# A nanobody against a ferritin/DPS domain protein

The target is a ferritin/DPS protein domain-containing protein from the Patescibacteria group.

Target sequence: MKNVNYNLIKMLHNTLDDEWRIHKFYIKDAKSGCKECAKIMERICMDLERHLRMLTKELQSHAKKGLK

Starting nanobody, numbered sequentially along the chain: DVQLVESGGGSVQAGGSLRLSCAASGKTDRIKLMGWFRQAPGKEREGVAAGVMRVDLRYYADSVKGRFTVSLDNAENTVYLQMNSLKPEDTALYYCAAGLKLGVDFLDESAFNYWGQGTQVTVSS

Co-folded model of the target and the binder:
Amino acid sequence: MKNVNYNLIKMLHNTLDDEWRIHKFYIKDAKSGCKECAKIMERICMDLERHLRMLTKELQSHAKKGLK
Amino acid sequence: DVQLVESGGGSVQAGGSLRLSCAASGKTDRIKLMGWFRQAPGKEREGVAAGVMRVDLRYYADSVKGRFTVSLDNAENTVYLQMNSLKPEDTALYYCAAGLKLGVDFLDESAFNYWGQGTQVTVSS
């Protein structure tokens, strides 16, 4: 099995965690003291959502062949 | 700290359909993977289908591809298994499972941290 599948899965895992932390904690923390930080965190979250879509699409193609 | 409750099991004739449900409660924020395993009498438990939370990525055992569909409701932390074209060999105790990590084999038991009690599916010929 190719390392590329492992790397894509690991990127998906880490990106899911980062998006979760931003939604759960970071935007709220930033709004309490830094409006510009909150805007940055919201923008990063949008980028991570796009990355999740890219990773998922490629992994869907690989999963049709069976991941190993 | 995570509890899984399965429902929807029952008896059906070969060729029939059943839909299983599993609701997760408790500290569900960190669940990344939900899936289904089954164990027939005298056999080892085997992975059936699994889905990654929050994205549309699904995995199936070869024996069920094209017949079973796993789906997820992320808002309710619920996983479903639609089982069509059922065969007597699908008879088993079906377990819901939830995992906190994504490994390379999403149908390996080691990917899952929490387990339900199981729901019986019986397919008669």

All structures and effects described here come from computation, and none has been measured in the laboratory.

## The CDR loops and the target's helices

The first step is V52T/L57V in CDR2. Binder Val52 grazes target Leu12 and Leu16, while binder Leu57 rests against target Leu59 and Gln60. The double mutant is predicted to bind much more weakly, so the starting design remains the running best. No reliable bound structure emerges for it. Adding a hydroxyl beside leucines and shortening a packing side chain could each be costly, but their effects cannot be separated here.

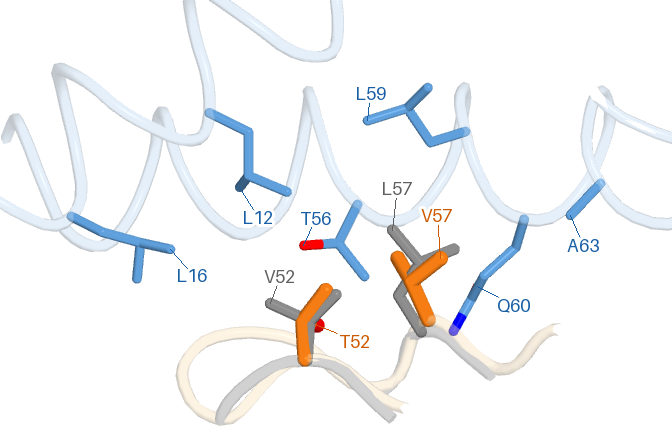
V52T/L57V overlaid on the earlier design's pose near target Leu12, Leu16, Leu59 and Gln60, with old side chains gray, new ones orange and target residues blue. These views use one predicted model apiece and draw its polar contacts as dashes; the description keeps to bonds found in a majority of the models.

Next comes K32L/V104L. In CDR1, Lys32 lies against target His13 and forms a salt bridge with Asp17; in CDR3, Val104 touches target Tyr6. This pair is predicted to bind more tightly, and both mutations enter the running best. Leu32 gives up the salt bridge but contacts target His13 and Leu16, and Leu104 reaches target Lys2, Asn5 and Tyr6. Broader packing may outweigh the lost charge pair, though neither mutation can be credited alone.

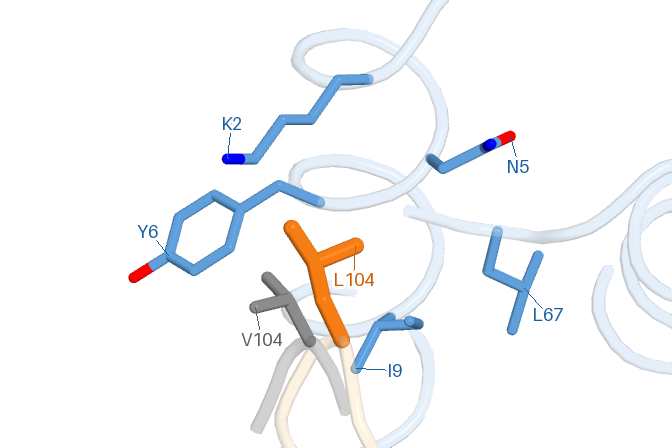
V104L beside target Lys2, Asn5, Tyr6 and Ile9.

R54Y changes a CDR2 arginine that lies on target Leu16, hydrogen-bonds to its backbone and pairs with target Glu19. The variant is predicted to bind more weakly and is dropped. Tyr54 keeps only the packing, and binder Leu104 also loses touch with target Lys2. The likely cost is the missing polar bonds, which arginine's long, charged side chain is well placed to make.

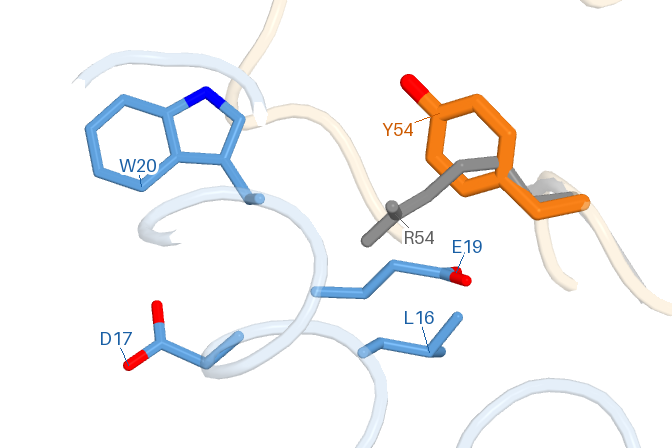
R54Y with target Leu16, Asp17, Glu19 and Trp20.

L102D alters CDR3, where Leu102 nestles against target Leu12 and His13 and makes a backbone hydrogen bond to that histidine. Predicted binding is much weaker, and the leucine stays. The variant cannot be placed on the target with confidence. A plausible reason is that a carboxylate must shed water to enter this largely nonpolar spot and gains little in return.

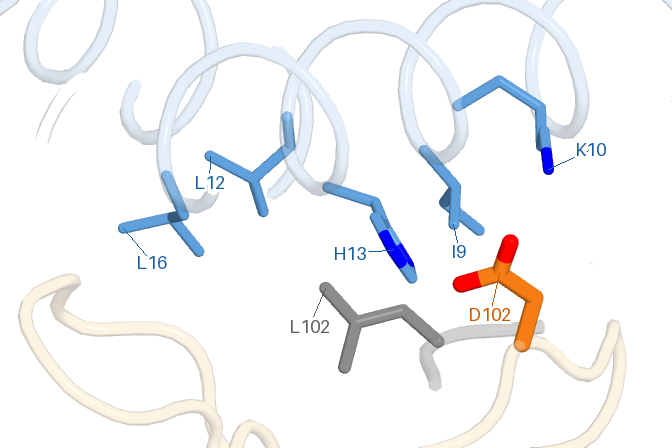
L102D overlaid on the earlier design's pose, among target Ile9, Leu12, His13 and Leu16.

In R30Y, the residue replaced is a CDR1 arginine that forms a salt bridge with target Asp17 and leans on Trp20. The mutant is predicted to bind more weakly than the running best. Tyr30 still meets the tryptophan, but the salt bridge disappears, as does a hydrogen bond from binder Asp29 to target Trp20. Aromatic contact apparently does not repay those losses.

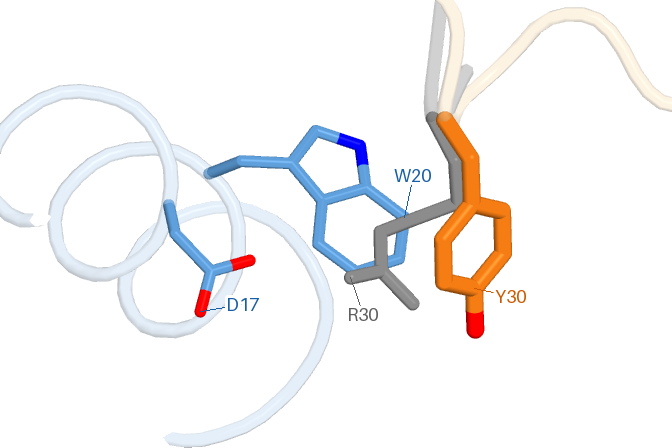
R30Y next to target Asp17 and Trp20.

## Packing along CDR2 and CDR3

V55A acts on a CDR2 valine seated against target Leu52 and Thr56. With alanine, the nanobody is predicted to bind much more weakly, so valine is retained. Ala55 only brushes target Thr56. Binder Arg58 takes over from Asp56 in making a backbone hydrogen bond to target Gln60, Arg54 loses its salt bridge to target Glu19, and Asp29 loses its hydrogen bond to target Trp20. This spread suggests that the valine helps seat the whole binder.

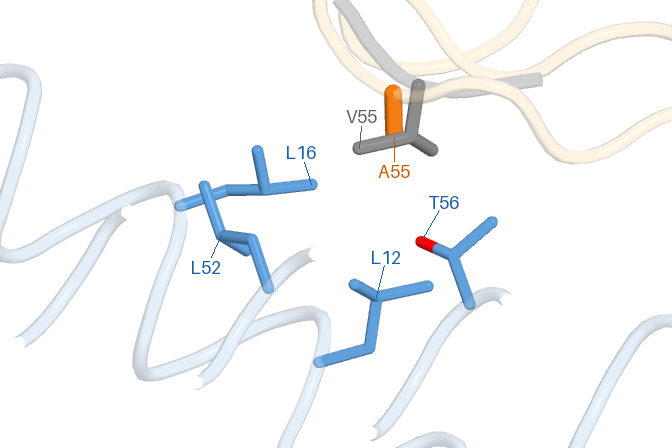
V55A among target Leu12, Leu16, Leu52 and Thr56.

The next step, M53F, changes a CDR2 methionine in only faint contact with target Leu16. Weaker binding is predicted, and the mutation is set aside. Phe53 makes the same faint contact, while binder Asp29 loses its hydrogen bond to target Trp20. The local contacts do not explain the result, although a rigid ring might disturb the neighbouring loop.

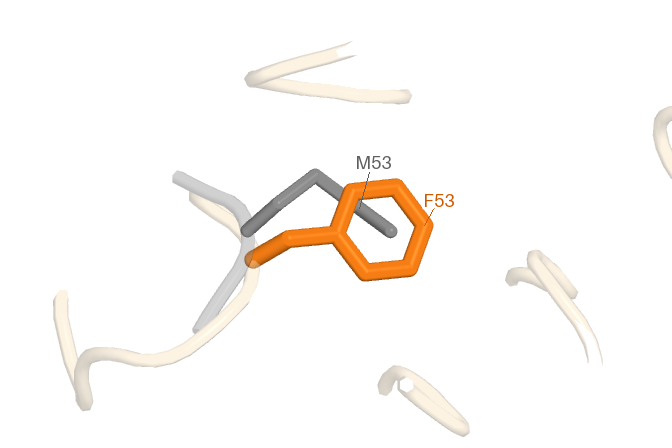
M53F in the binder, with no target residue near enough to be drawn.

K101R/L104V pairs two CDR3 mutations. Binder Lys101 rests on target His13, and binder Leu104 spans target Lys2, Asn5 and Tyr6. The resulting design is predicted to bind more weakly, and neither change is kept. Arg101 still touches target His13, Val104 meets target Met1 and Tyr6, and binder Phe106 gains contact with target Leu67. The result fits a preference for leucine's longer reach at 104, but the arginine could also be responsible.

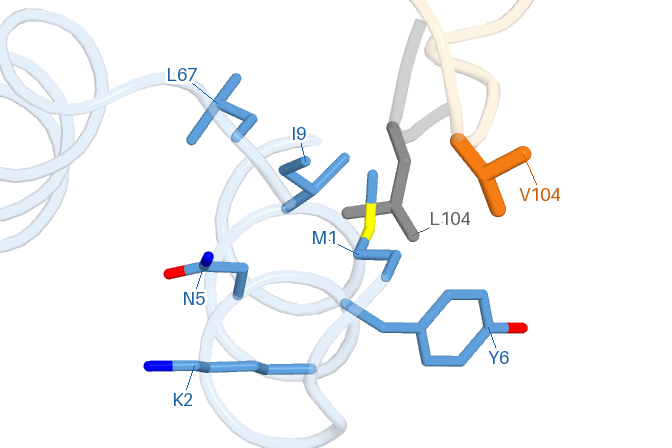
L104V beside target Met1, Lys2, Asn5 and Tyr6.

D56H replaces a CDR2 aspartate whose backbone hydrogen-bonds to target Gln60. The prediction is weaker binding, leaving the running best as it is. His56 preserves that bond, and the only contact lost is between binder Leu104 and target Lys2. Nothing in the contacts at position 56 accounts for the difference.

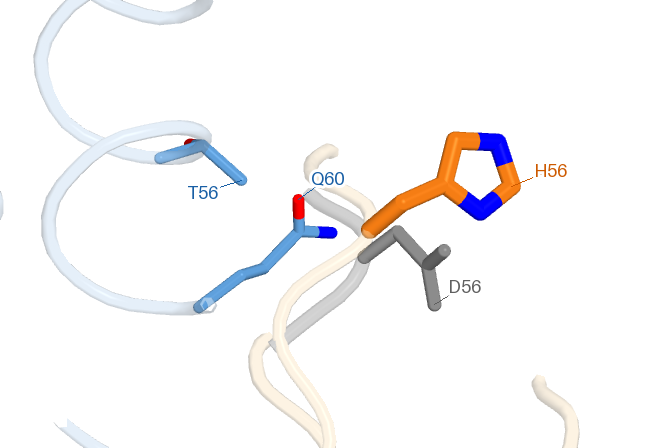
D56H near target Thr56 and Gln60.

L57F revisits the CDR2 leucine lying against target Leu59 and Gln60. This design is predicted to bind more tightly and becomes the running best. Phe57 retains those partners and extends to target Ala63, so the larger ring probably covers the helix surface better. Elsewhere, the backbone hydrogen bond to target Gln60 passes from binder Asp56 to Arg58, and binder Phe106 picks up target Ile9. Binder Leu104 trades target Lys2 and Asn5 for Met1.

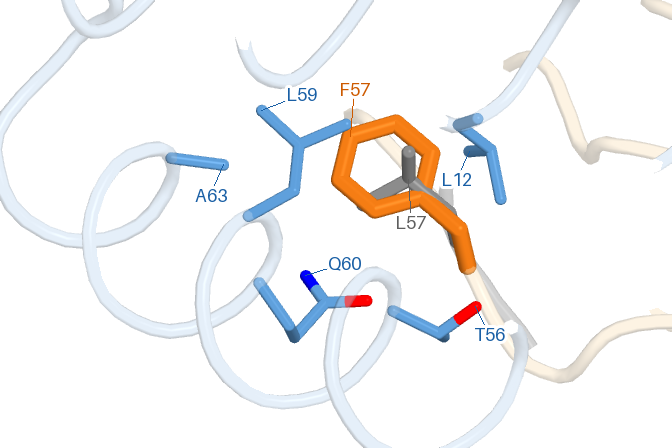
L57F with target Thr56, Leu59, Gln60 and Ala63.

## Around target Leu16 and Trp20

R54Q puts glutamine in place of the binder arginine that engages target Leu16, its backbone and Glu19. The variant is predicted to bind more weakly, so Arg54 remains. Gln54 hardly reaches target Leu16 and makes neither polar bond. Together with R54Y, this suggests that the position needs both length and positive charge.

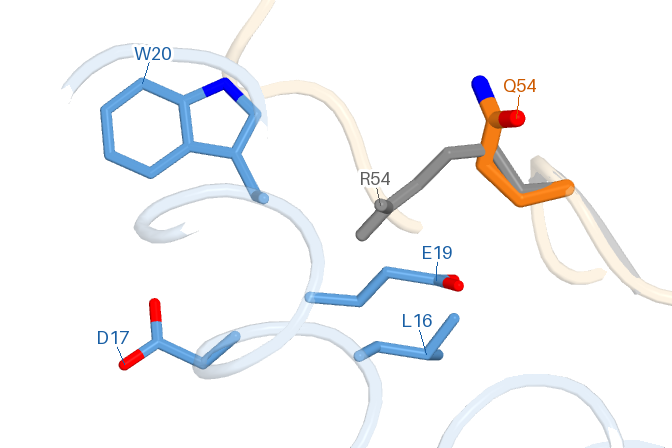
R54Q facing target Leu16, Asp17, Glu19 and Trp20.

V52H changes the binder valine that now just skims target Leu16. Binding is predicted to be much weaker, and the mutation is discarded. There is no dependable model of this complex, but histidine may be too bulky or too polar for the space. V52T also adds polarity, though it comes with a second mutation. A residue with little direct contact may still matter by supporting its loop.

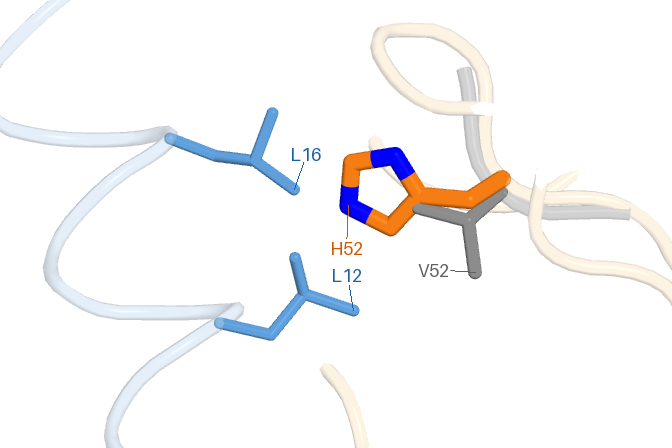
V52H overlaid on the earlier design's pose, near target Leu12 and Leu16.

With R30W, the change again falls on the binder arginine touching target Asp17 and Trp20. The tryptophan version is predicted to bind more weakly and is not carried forward. Trp30 lies against target Trp20, which binder Arg54 now touches too, but the salt bridge and binder Asp29's backbone hydrogen bond are gone. As with tyrosine, a ring seems a poor exchange for these polar interactions.

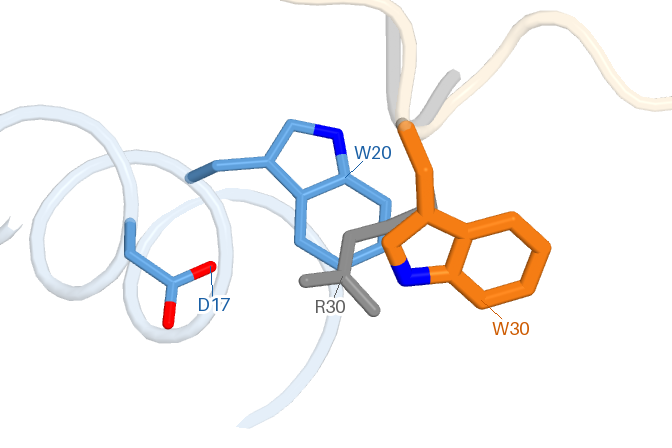
R30W alongside target Asp17 and Trp20.

## The charged rim and the target's C-terminal helix

G103D gives a side chain to a CDR3 glycine that sits lightly by target Ile9. The mutant is predicted to bind more tightly, and Asp103 joins the running best. It makes only glancing contact with target Tyr6, Ile9 and Lys10. Attraction to that lysine or a less flexible loop could help, but no salt bridge appears, and the contacts leave the cause open.

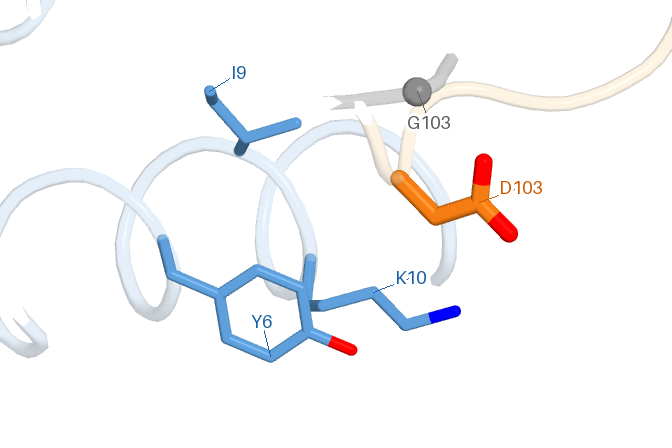
G103D near target Tyr6, Ile9 and Lys10.

D29N swaps an acid for its amide in CDR1. Asp29 rests on target Trp20, bonds to it through the binder backbone and forms a salt bridge with target Lys24. The neutral variant is predicted to bind more weakly, so aspartate stays. Asn29 keeps the packing but neither polar bond, and binder Leu32 slips off target His13. Since the two side chains are similar in shape, charge is the likely difference.

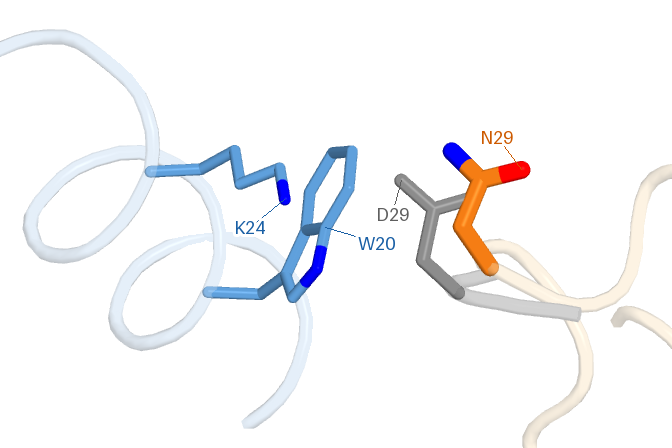
D29N beside target Trp20 and Lys24.

F57L returns leucine to the binder position where phenylalanine covers target Leu59, Gln60 and Ala63. The design is predicted to bind more weakly, and Phe57 is kept. Leu57 no longer reaches target Ala63. The backbone bond to target Gln60 moves from binder Arg58 back to Asp56, and binder Leu104 regains target Lys2 and Asn5. The ring's advantage thus appears to hold with Asp103 present.

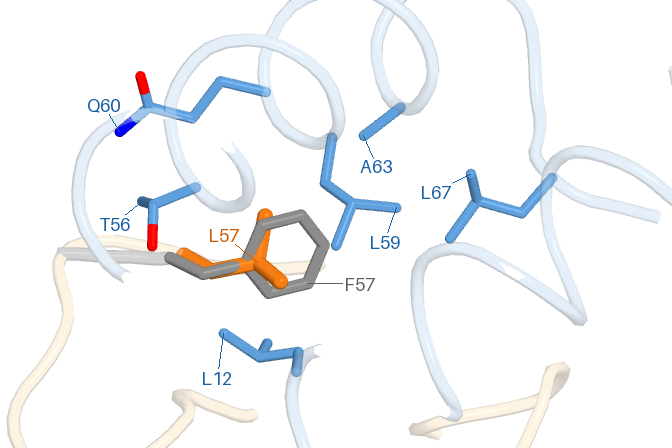
F57L with target Leu59, Gln60, Ala63 and Leu67.

## The whole interface

The best design overall carries K32L/L57F/G103D/V104L. It is predicted to bind much more tightly than the starting nanobody, and its interface is modelled with confidence.

Final sequence: DVQLVESGGGSVQAGGSLRLSCAASGKTDRILLMGWFRQAPGKEREGVAAGVMRVDFRYYADSVKGRFTVSLDNAENTVYLQMNSLKPEDTALYYCAAGLKLDLDFLDESAFNYWGQGTQVTVSS

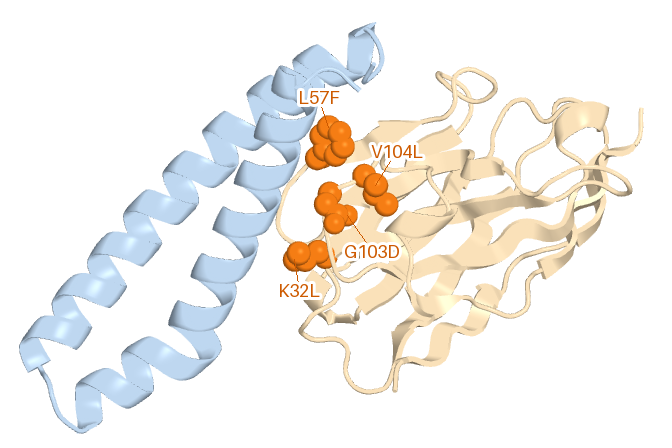
The final complex, with the target pale blue, the binder pale orange and the side chains that differ from the start as orange spheres.

The predictions favor a binder that lays nonpolar side chains on the target's helices: Leu102 on target Leu12 and His13, Val55 on target Leu52 and Thr56, and a phenylalanine at 57 that reaches target Ala63. Binder Tyr59 and Phe106 extend this surface, although no step tests them. Leucines at binder positions 32 and 104 are favored as a pair.

Beside this packing, the predictions favor matched charges, with binder Asp29, Arg30 and Arg54 facing target Lys24, Asp17 and Glu19, respectively. Aspartate is also preferred to glycine at binder position 103, for less certain reasons.

The changes most strongly disfavored in the binder are an acid at 102, a shorter side chain at 55 and histidine at 52. The predictions also advise against trading the salt-bridging residues for aromatic rings or neutral amides, and against phenylalanine at 53 or histidine at 56.